# An antibody Fv against a Chloroflexota cyclic nucleotide-binding domain

A histidine, following two alanines and a glycine in a surface loop, marks this site on a cyclic nucleotide-binding domain-containing protein from Chloroflexota. An arginine and an aspartate lie nearby. All structures and outcomes here are computed, and none is measured.

Target: MSNQVRVFESSTDGENIAAGHVIFSQGDHGDKMYAVQSGEVDILFNGKVVETVGEGGIFGEMAIIDEAPRSAGAVARTDCKIVPVDQKRFLYMVQNTPFFAISVMRVISQRVRKLDRLSYESEQK

Starting Fv: VH: QVQLVQSGAEVKKPGASVKVSCKASGYTFTSYAMHWVRQAPGQGLEWIGKIGTKDGDTHFNQKFEDRATLTVDRSTSTVYMELSSLRSEDTAVYYCAKLFYYEGSYWGQGTTVTVSS VL: DIQMTQSPSSLSASVGDRVTITCRTSGNIKNNLAWYQQKPGKAPKLLIYNAKTLQDAVPSRFSGSGSGTDYTLTISSLQPEDFATYYCQHYYNYPFTFGGGTKVEIK

Modelled complex:
């Protein structure tokens, strides 16, 4: 679990951003995912926070996977340091650090389970 | 219903310090940083700094870094800004602000600090 | 540190006029820009964030545009209550900085 953070710890292209910084909006075109080196990032769908991503987490990965517009927005909840990861870097990481692929799949699996839970709760209303 | 209520006006002499309070209500205090902004008479807005209300982490405008101190009292949901070694050019209205743009921007009523001999 | 150059510093306009205020930044702020309105004796009021997103209850005559280092606030048809001073401000990273302000006056 922690090797996901360590994979990006030596990156020199990390960006320091302030709390309230909008990383991308729902519906934007984007070609990068991001890793959180420090801080917390809120993921917003239709103006509601659906997830908060902490240190060692990733977000925006669907831009790498399906090349569709951003399905959610992302805003720094706290002061953050984030690392942009384009598709080329993603594939390089998978090749050279195979646990990176497992870490990404775990994040996606957790998100699917959470969406299933939220969908069930919405129908009970 | 978010409210930021600041302490009253202050008159100070050059070389003194001033401590302005900002009491927050109507939201989860530790979930948002508190910012301080000042405005001298007839002038624009100037960002002083911010404090994280949960962790106490601070960032300052370099102009104020060696004279400004930000502290937080979580038990009373209150932030304090202290400015030392006051000069006449520190005469201004001082605002606290909760700046988290997609959830709104909320400002205190302002505290007038007058520095004169 | 990212500096904000706002222009003009003041302008005179009539009710019904289209007003344009510009803000130029010394570095790319990736649309992390807010526009404020301030009336005398009052705290600033947020109008726009993320360069283009109107804050709740802000009239649709206000709009924001731009990207990168060049941003614009437009008031499409100036109303009597719009005579105020306007500020841009970035929140990309620290320190936060404000533009110098634009005073919009009748006449």

Numbering runs sequentially along each chain, with no antibody scheme applied. Each variant is compared with the baseline, the best design so far.

## Light-chain Asn32→Asp

Asn32→Asp gives a large predicted loss. In CDR-L1, the asparagine packs on target His21 and hydrogen-bonds to both it and the Val22 backbone. Aspartate keeps the histidine contacts but drops the backbone bond, probably because it lacks the amide's donor. Heavy-chain Phe100 also leaves target Ala19 and Gly20.

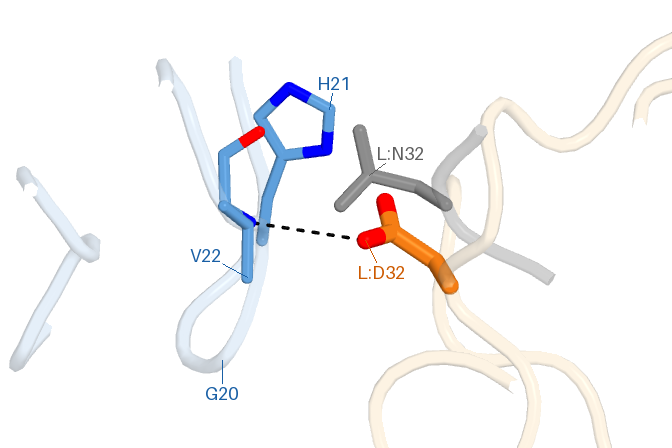
Light-chain Asn32→Asp beside target Gly20, His21 and Val22, with the old side chain gray, the new one orange and the target blue. Each close-up shows one of several predicted models, with close polar atoms joined by dashes; the text counts only contacts that most of the models share.

## Heavy-chain Glu103→Gly

Predicted binding is much weaker with Glu103→Gly. This CDR-H3 glutamate forms a salt bridge with target Arg77, whereas glycine makes no lasting contact. The pose shifts, and heavy-chain Phe100 loses its packing on target Ala19 and Arg77. Both the missing charge and a more flexible loop may contribute.

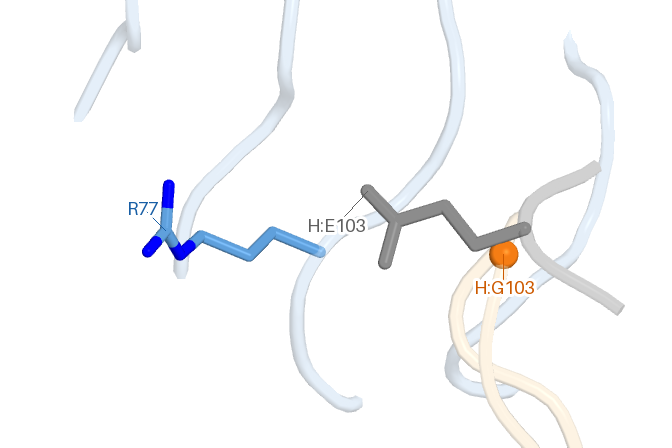
Heavy-chain Glu103→Gly with target Arg77.

## Light-chain Tyr91→Met

Tyr91→Met produces a predicted loss. The CDR-L3 tyrosine packs on target Gly20 and His21, while methionine only brushes them and Ala19. Glycine leaves the backbone exposed, and a flat ring probably covers that surface better than a flexible chain.

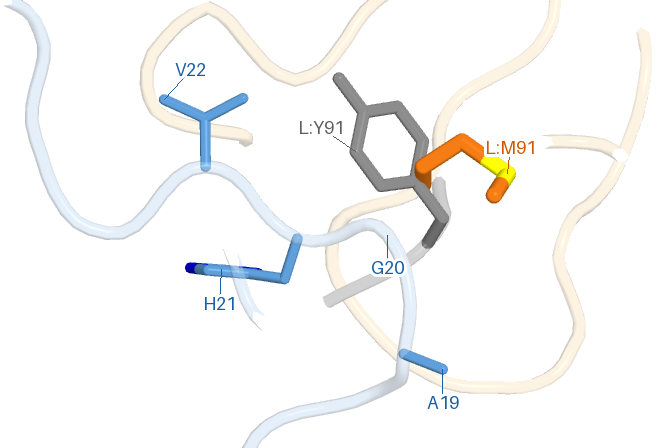
Light-chain Tyr91→Met against target Ala19 through Val22.

## Heavy-chain Phe100→Tyr

With Phe100→Tyr, predicted binding is weaker. The CDR-H3 phenylalanine rests on target Ala19, Gly20 and Arg77. Tyrosine trades Ala19 for Val75 and hydrogen-bonds to Asp42, while light-chain Tyr92 loses its backbone bond to target Ala18. The new polar contact seems to come at the expense of the fit along the loop.

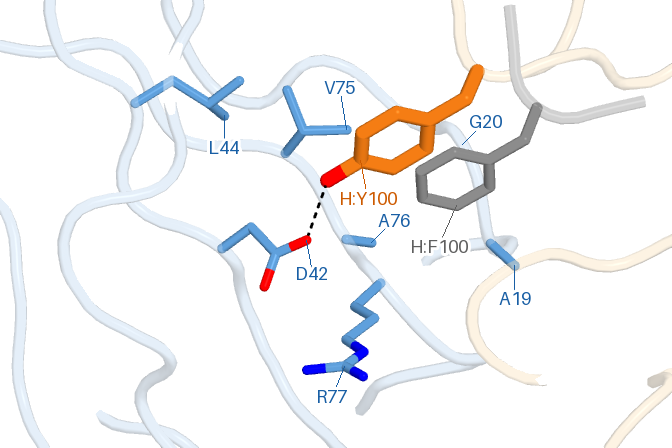
Heavy-chain Phe100→Tyr among target Ala19, Gly20, Asp42, Val75 and Arg77.

## Heavy-chain Tyr101→Leu

Tyr101→Leu brings a predicted gain and joins the baseline. This CDR-H3 tyrosine only grazes target Gly20, and leucine has no persistent target contact. The contacts do not explain the gain, though an effect on the loop's conformation is possible.

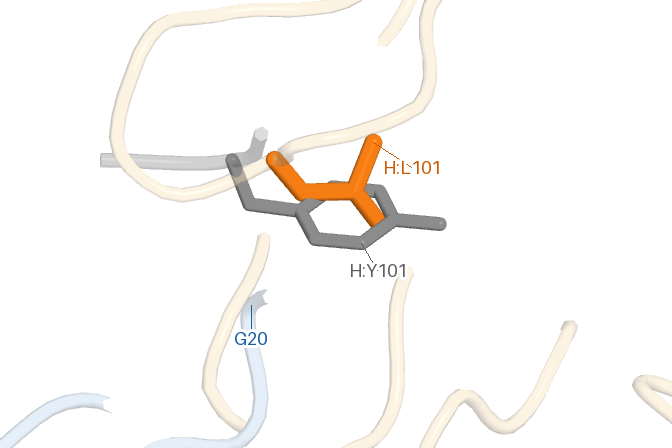
Heavy-chain Tyr101→Leu near target Gly20.

## Light-chain Tyr92→Pro

A large predicted loss follows Tyr92→Pro. The CDR-L3 tyrosine packs on target His21, and its backbone hydrogen-bonds to that residue and to the Ala18 backbone. The variant cannot be placed reliably on the target. Proline removes the aromatic ring and the backbone NH and restricts the loop, any of which could be responsible.

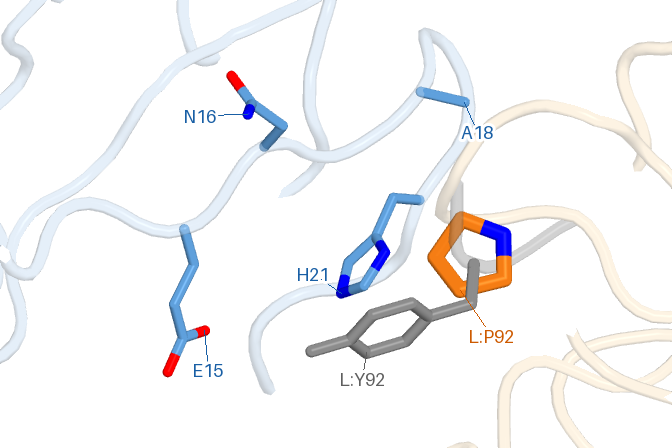
Light-chain Tyr92→Pro, laid onto the baseline pose, with target Glu15, Asn16, Ala18 and His21.

## Light-chain Phe96→Glu

Phe96→Glu makes predicted binding far weaker. The phenylalanine, also in CDR-L3, packs on target Ala18, and with glutamate the binding mode becomes uncertain. An alanine methyl offers a carboxylate no compensation for shedding water, which is a plausible cause.

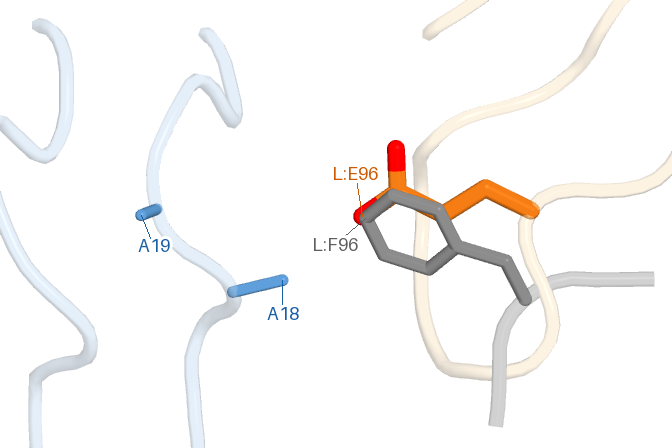
Light-chain Phe96→Glu beside target Ala18 and Ala19.

## Heavy-chain Phe100→Ile

For Phe100→Ile, the predicted loss is large. Isoleucine keeps target Ala19 but gives up Gly20 and Arg77. In the light chain, Lys30 loses its salt bridge to target Glu15, Asn32 its hydrogen bond to His21, and Tyr92 its backbone bond to Ala18. Hydrophobicity alone seems insufficient without the ring's reach.

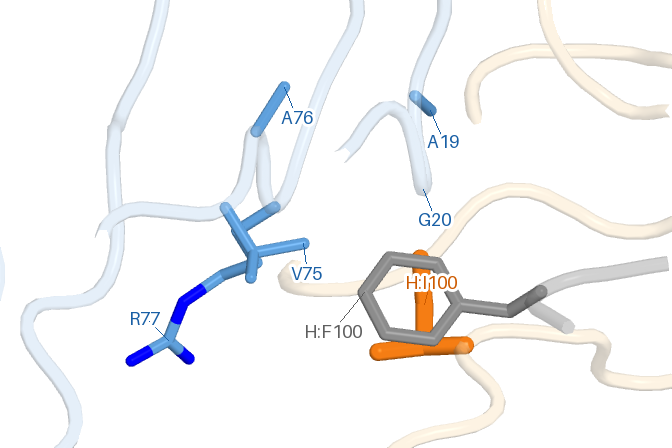
Heavy-chain Phe100→Ile among target Ala19, Gly20, Val75, Ala76 and Arg77.

## Light-chain Tyr91→Asp

Predicted binding is much weaker after Tyr91→Asp. The ring that covers target Gly20 and His21 is gone, and no dependable pose emerges. Aspartate is both short and charged, which may be why it costs more than methionine.

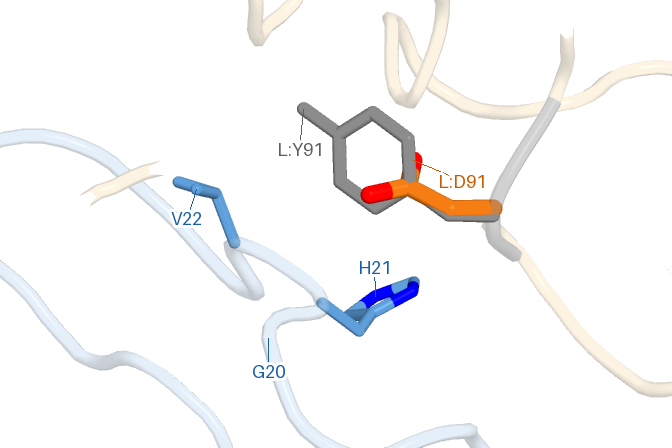
Light-chain Tyr91→Asp with target Gly20, His21 and Val22.

## Light-chain Asn32→Thr

Asn32→Thr results in a large predicted loss. Asparagine bonds to both target His21 and the Val22 backbone, whereas the threonine variant has no trustworthy placement. Together with the aspartate result, this suggests that the position needs an amide's reach and its paired donor and acceptor.

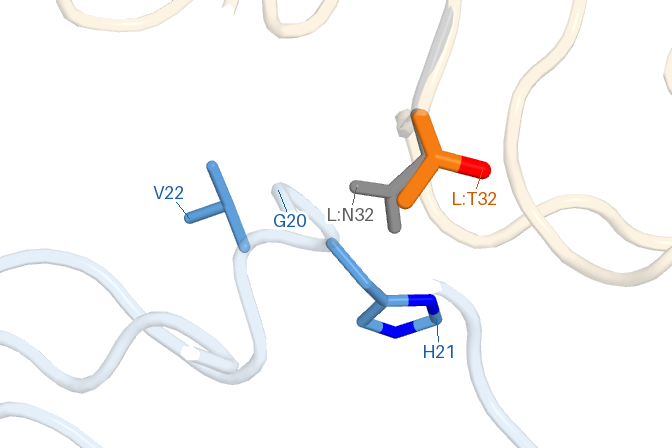
Light-chain Asn32→Thr, laid onto the baseline pose, beside target Gly20, His21 and Val22.

## Light-chain Asn50→Leu

Asn50→Leu leaves predicted binding essentially unchanged and is not kept. The CDR-L2 asparagine packs on target Val22 and hydrogen-bonds to Ser25, while leucine retains only the packing. Either that bond is worth little, or a more hydrophobic contact with valine offsets its loss.

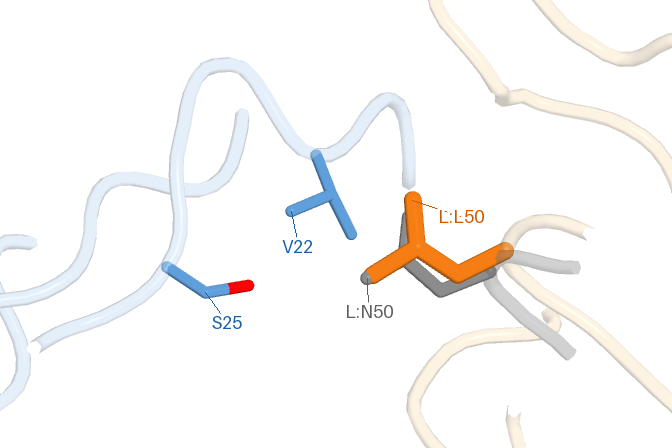
Light-chain Asn50→Leu with target Val22 and Ser25.

## Heavy-chain Phe100→Tyr alongside Leu101

On the baseline carrying Leu101, Phe100→Tyr again gives a predicted loss. Tyrosine exchanges target Ala19 for Val75 and bonds to Asp42 as before. Light-chain Tyr94 gains a hydrogen bond to the target Ala19 backbone, but the light chain loses the same links to Glu15, His21 and Ala18 as with isoleucine. Heavy-chain Glu103 also approaches target Asp42, a likely repulsion.

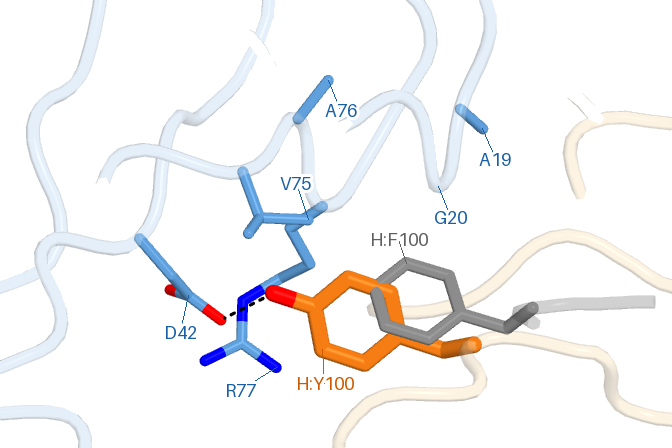
Heavy-chain Phe100→Tyr with target Ala19, Gly20, Asp42, Val75 and Arg77.

## Heavy-chain Tyr32→Asn

Predicted binding holds about level with Tyr32→Asn, so the baseline stands. Both side chains make only glancing contact with target Arg77, suggesting that this CDR-H1 position is peripheral.

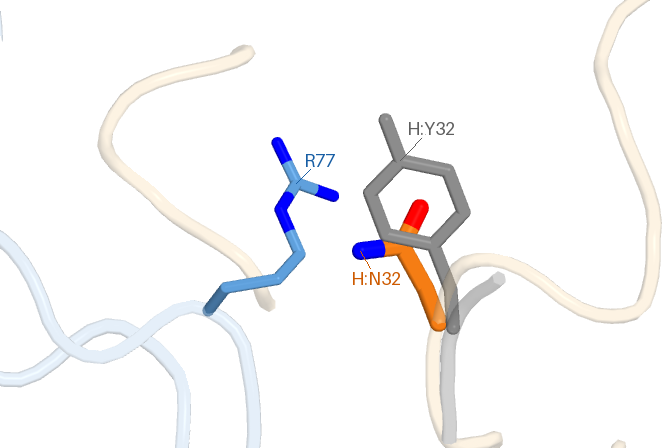
Heavy-chain Tyr32→Asn near target Arg77.

## Heavy-chain Lys50→Asn

Lys50→Asn incurs a large predicted loss. The CDR-H2 lysine forms a salt bridge with target Asp79, and the shorter, neutral asparagine holds no contact. New packing of heavy-chain Phe100 on target Val75 and Ala76 does not compensate. The lysine may also offset heavy-chain Asp57, which sits close to the same target aspartate.

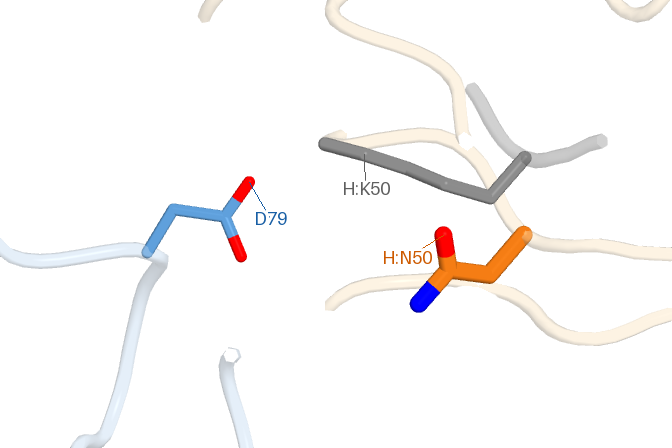
Heavy-chain Lys50→Asn with target Asp79.

## Heavy-chain Tyr102→Met

Predicted binding is stronger with Tyr102→Met, which is carried forward. In the baseline, this CDR-H3 tyrosine packs on target Leu44 and Val75, while methionine keeps only Val75. A flexible, nonpolar chain may settle more easily against the valine, but the contacts alone do not account for the gain.

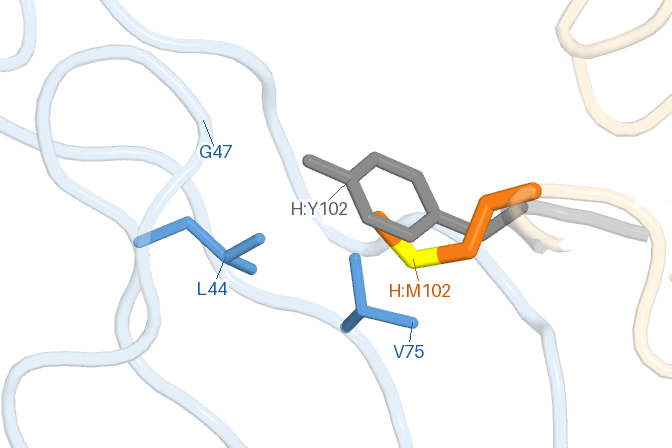
Heavy-chain Tyr102→Met near target Leu44, Gly47 and Val75.

## Light-chain Tyr91→Ile

The outcome of Tyr91→Ile is a predicted loss. Tyrosine's packing on target Gly20 and His21 gives way to faint contact with them and Ala18. Like methionine, isoleucine costs less than aspartate but appears unable to replace the ring's broad face.

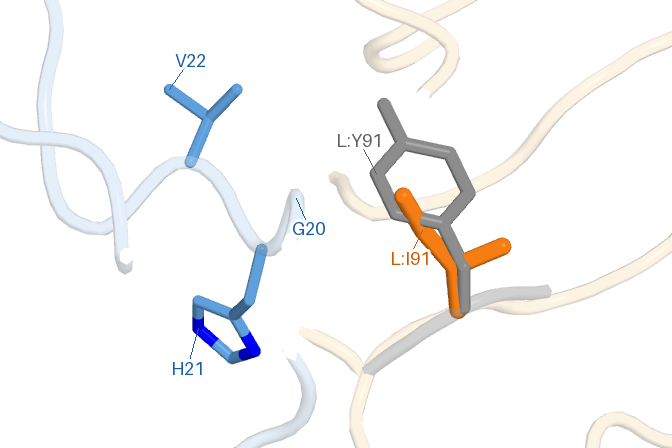
Light-chain Tyr91→Ile against target Gly20, His21 and Val22.

## The resulting design

The best design carries heavy-chain Tyr101→Leu and Tyr102→Met. Its predicted binding is much stronger than that of the starting Fv, and its interface is modelled with confidence.

Final Fv: VH: QVQLVQSGAEVKKPGASVKVSCKASGYTFTSYAMHWVRQAPGQGLEWIGKIGTKDGDTHFNQKFEDRATLTVDRSTSTVYMELSSLRSEDTAVYYCAKLFLMEGSYWGQGTTVTVSS VL: DIQMTQSPSSLSASVGDRVTITCRTSGNIKNNLAWYQQKPGKAPKLLIYNAKTLQDAVPSRFSGSGSGTDYTLTISSLQPEDFATYYCQHYYNYPFTFGGGTKVEIK

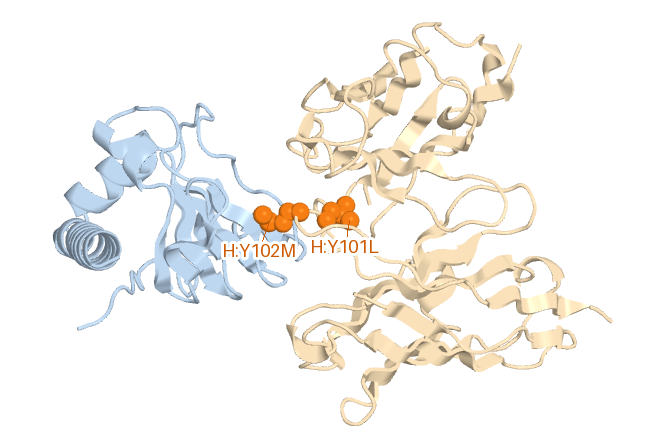
The final complex, with the target pale blue, the binder pale orange and the substituted side chains as orange spheres.

## What this target wants

The predictions favor close coverage of the target loop from Ala18 to Val22. That means aromatic rings at light-chain Tyr91, Tyr92 and Phe96, an amide at light-chain Asn32, and phenylalanine at heavy-chain position 100, spanning from that loop to target Arg77. They also favor opposite charges, with heavy-chain Glu103 facing target Arg77 and heavy-chain Lys50 facing Asp79. Light-chain Lys30 and Tyr94 contact target Glu15 and Asp79, respectively, but remain untested.

Leucine and methionine are preferred to tyrosine at heavy-chain positions 101 and 102, while heavy-chain position 32 and light-chain position 50 each tolerate the one substitution tried. The models argue against carboxylates facing the histidine loop, proline at light-chain position 92, removing either heavy-chain salt bridge, and adding a hydroxyl to heavy-chain Phe100, even though it finds a hydrogen-bond partner.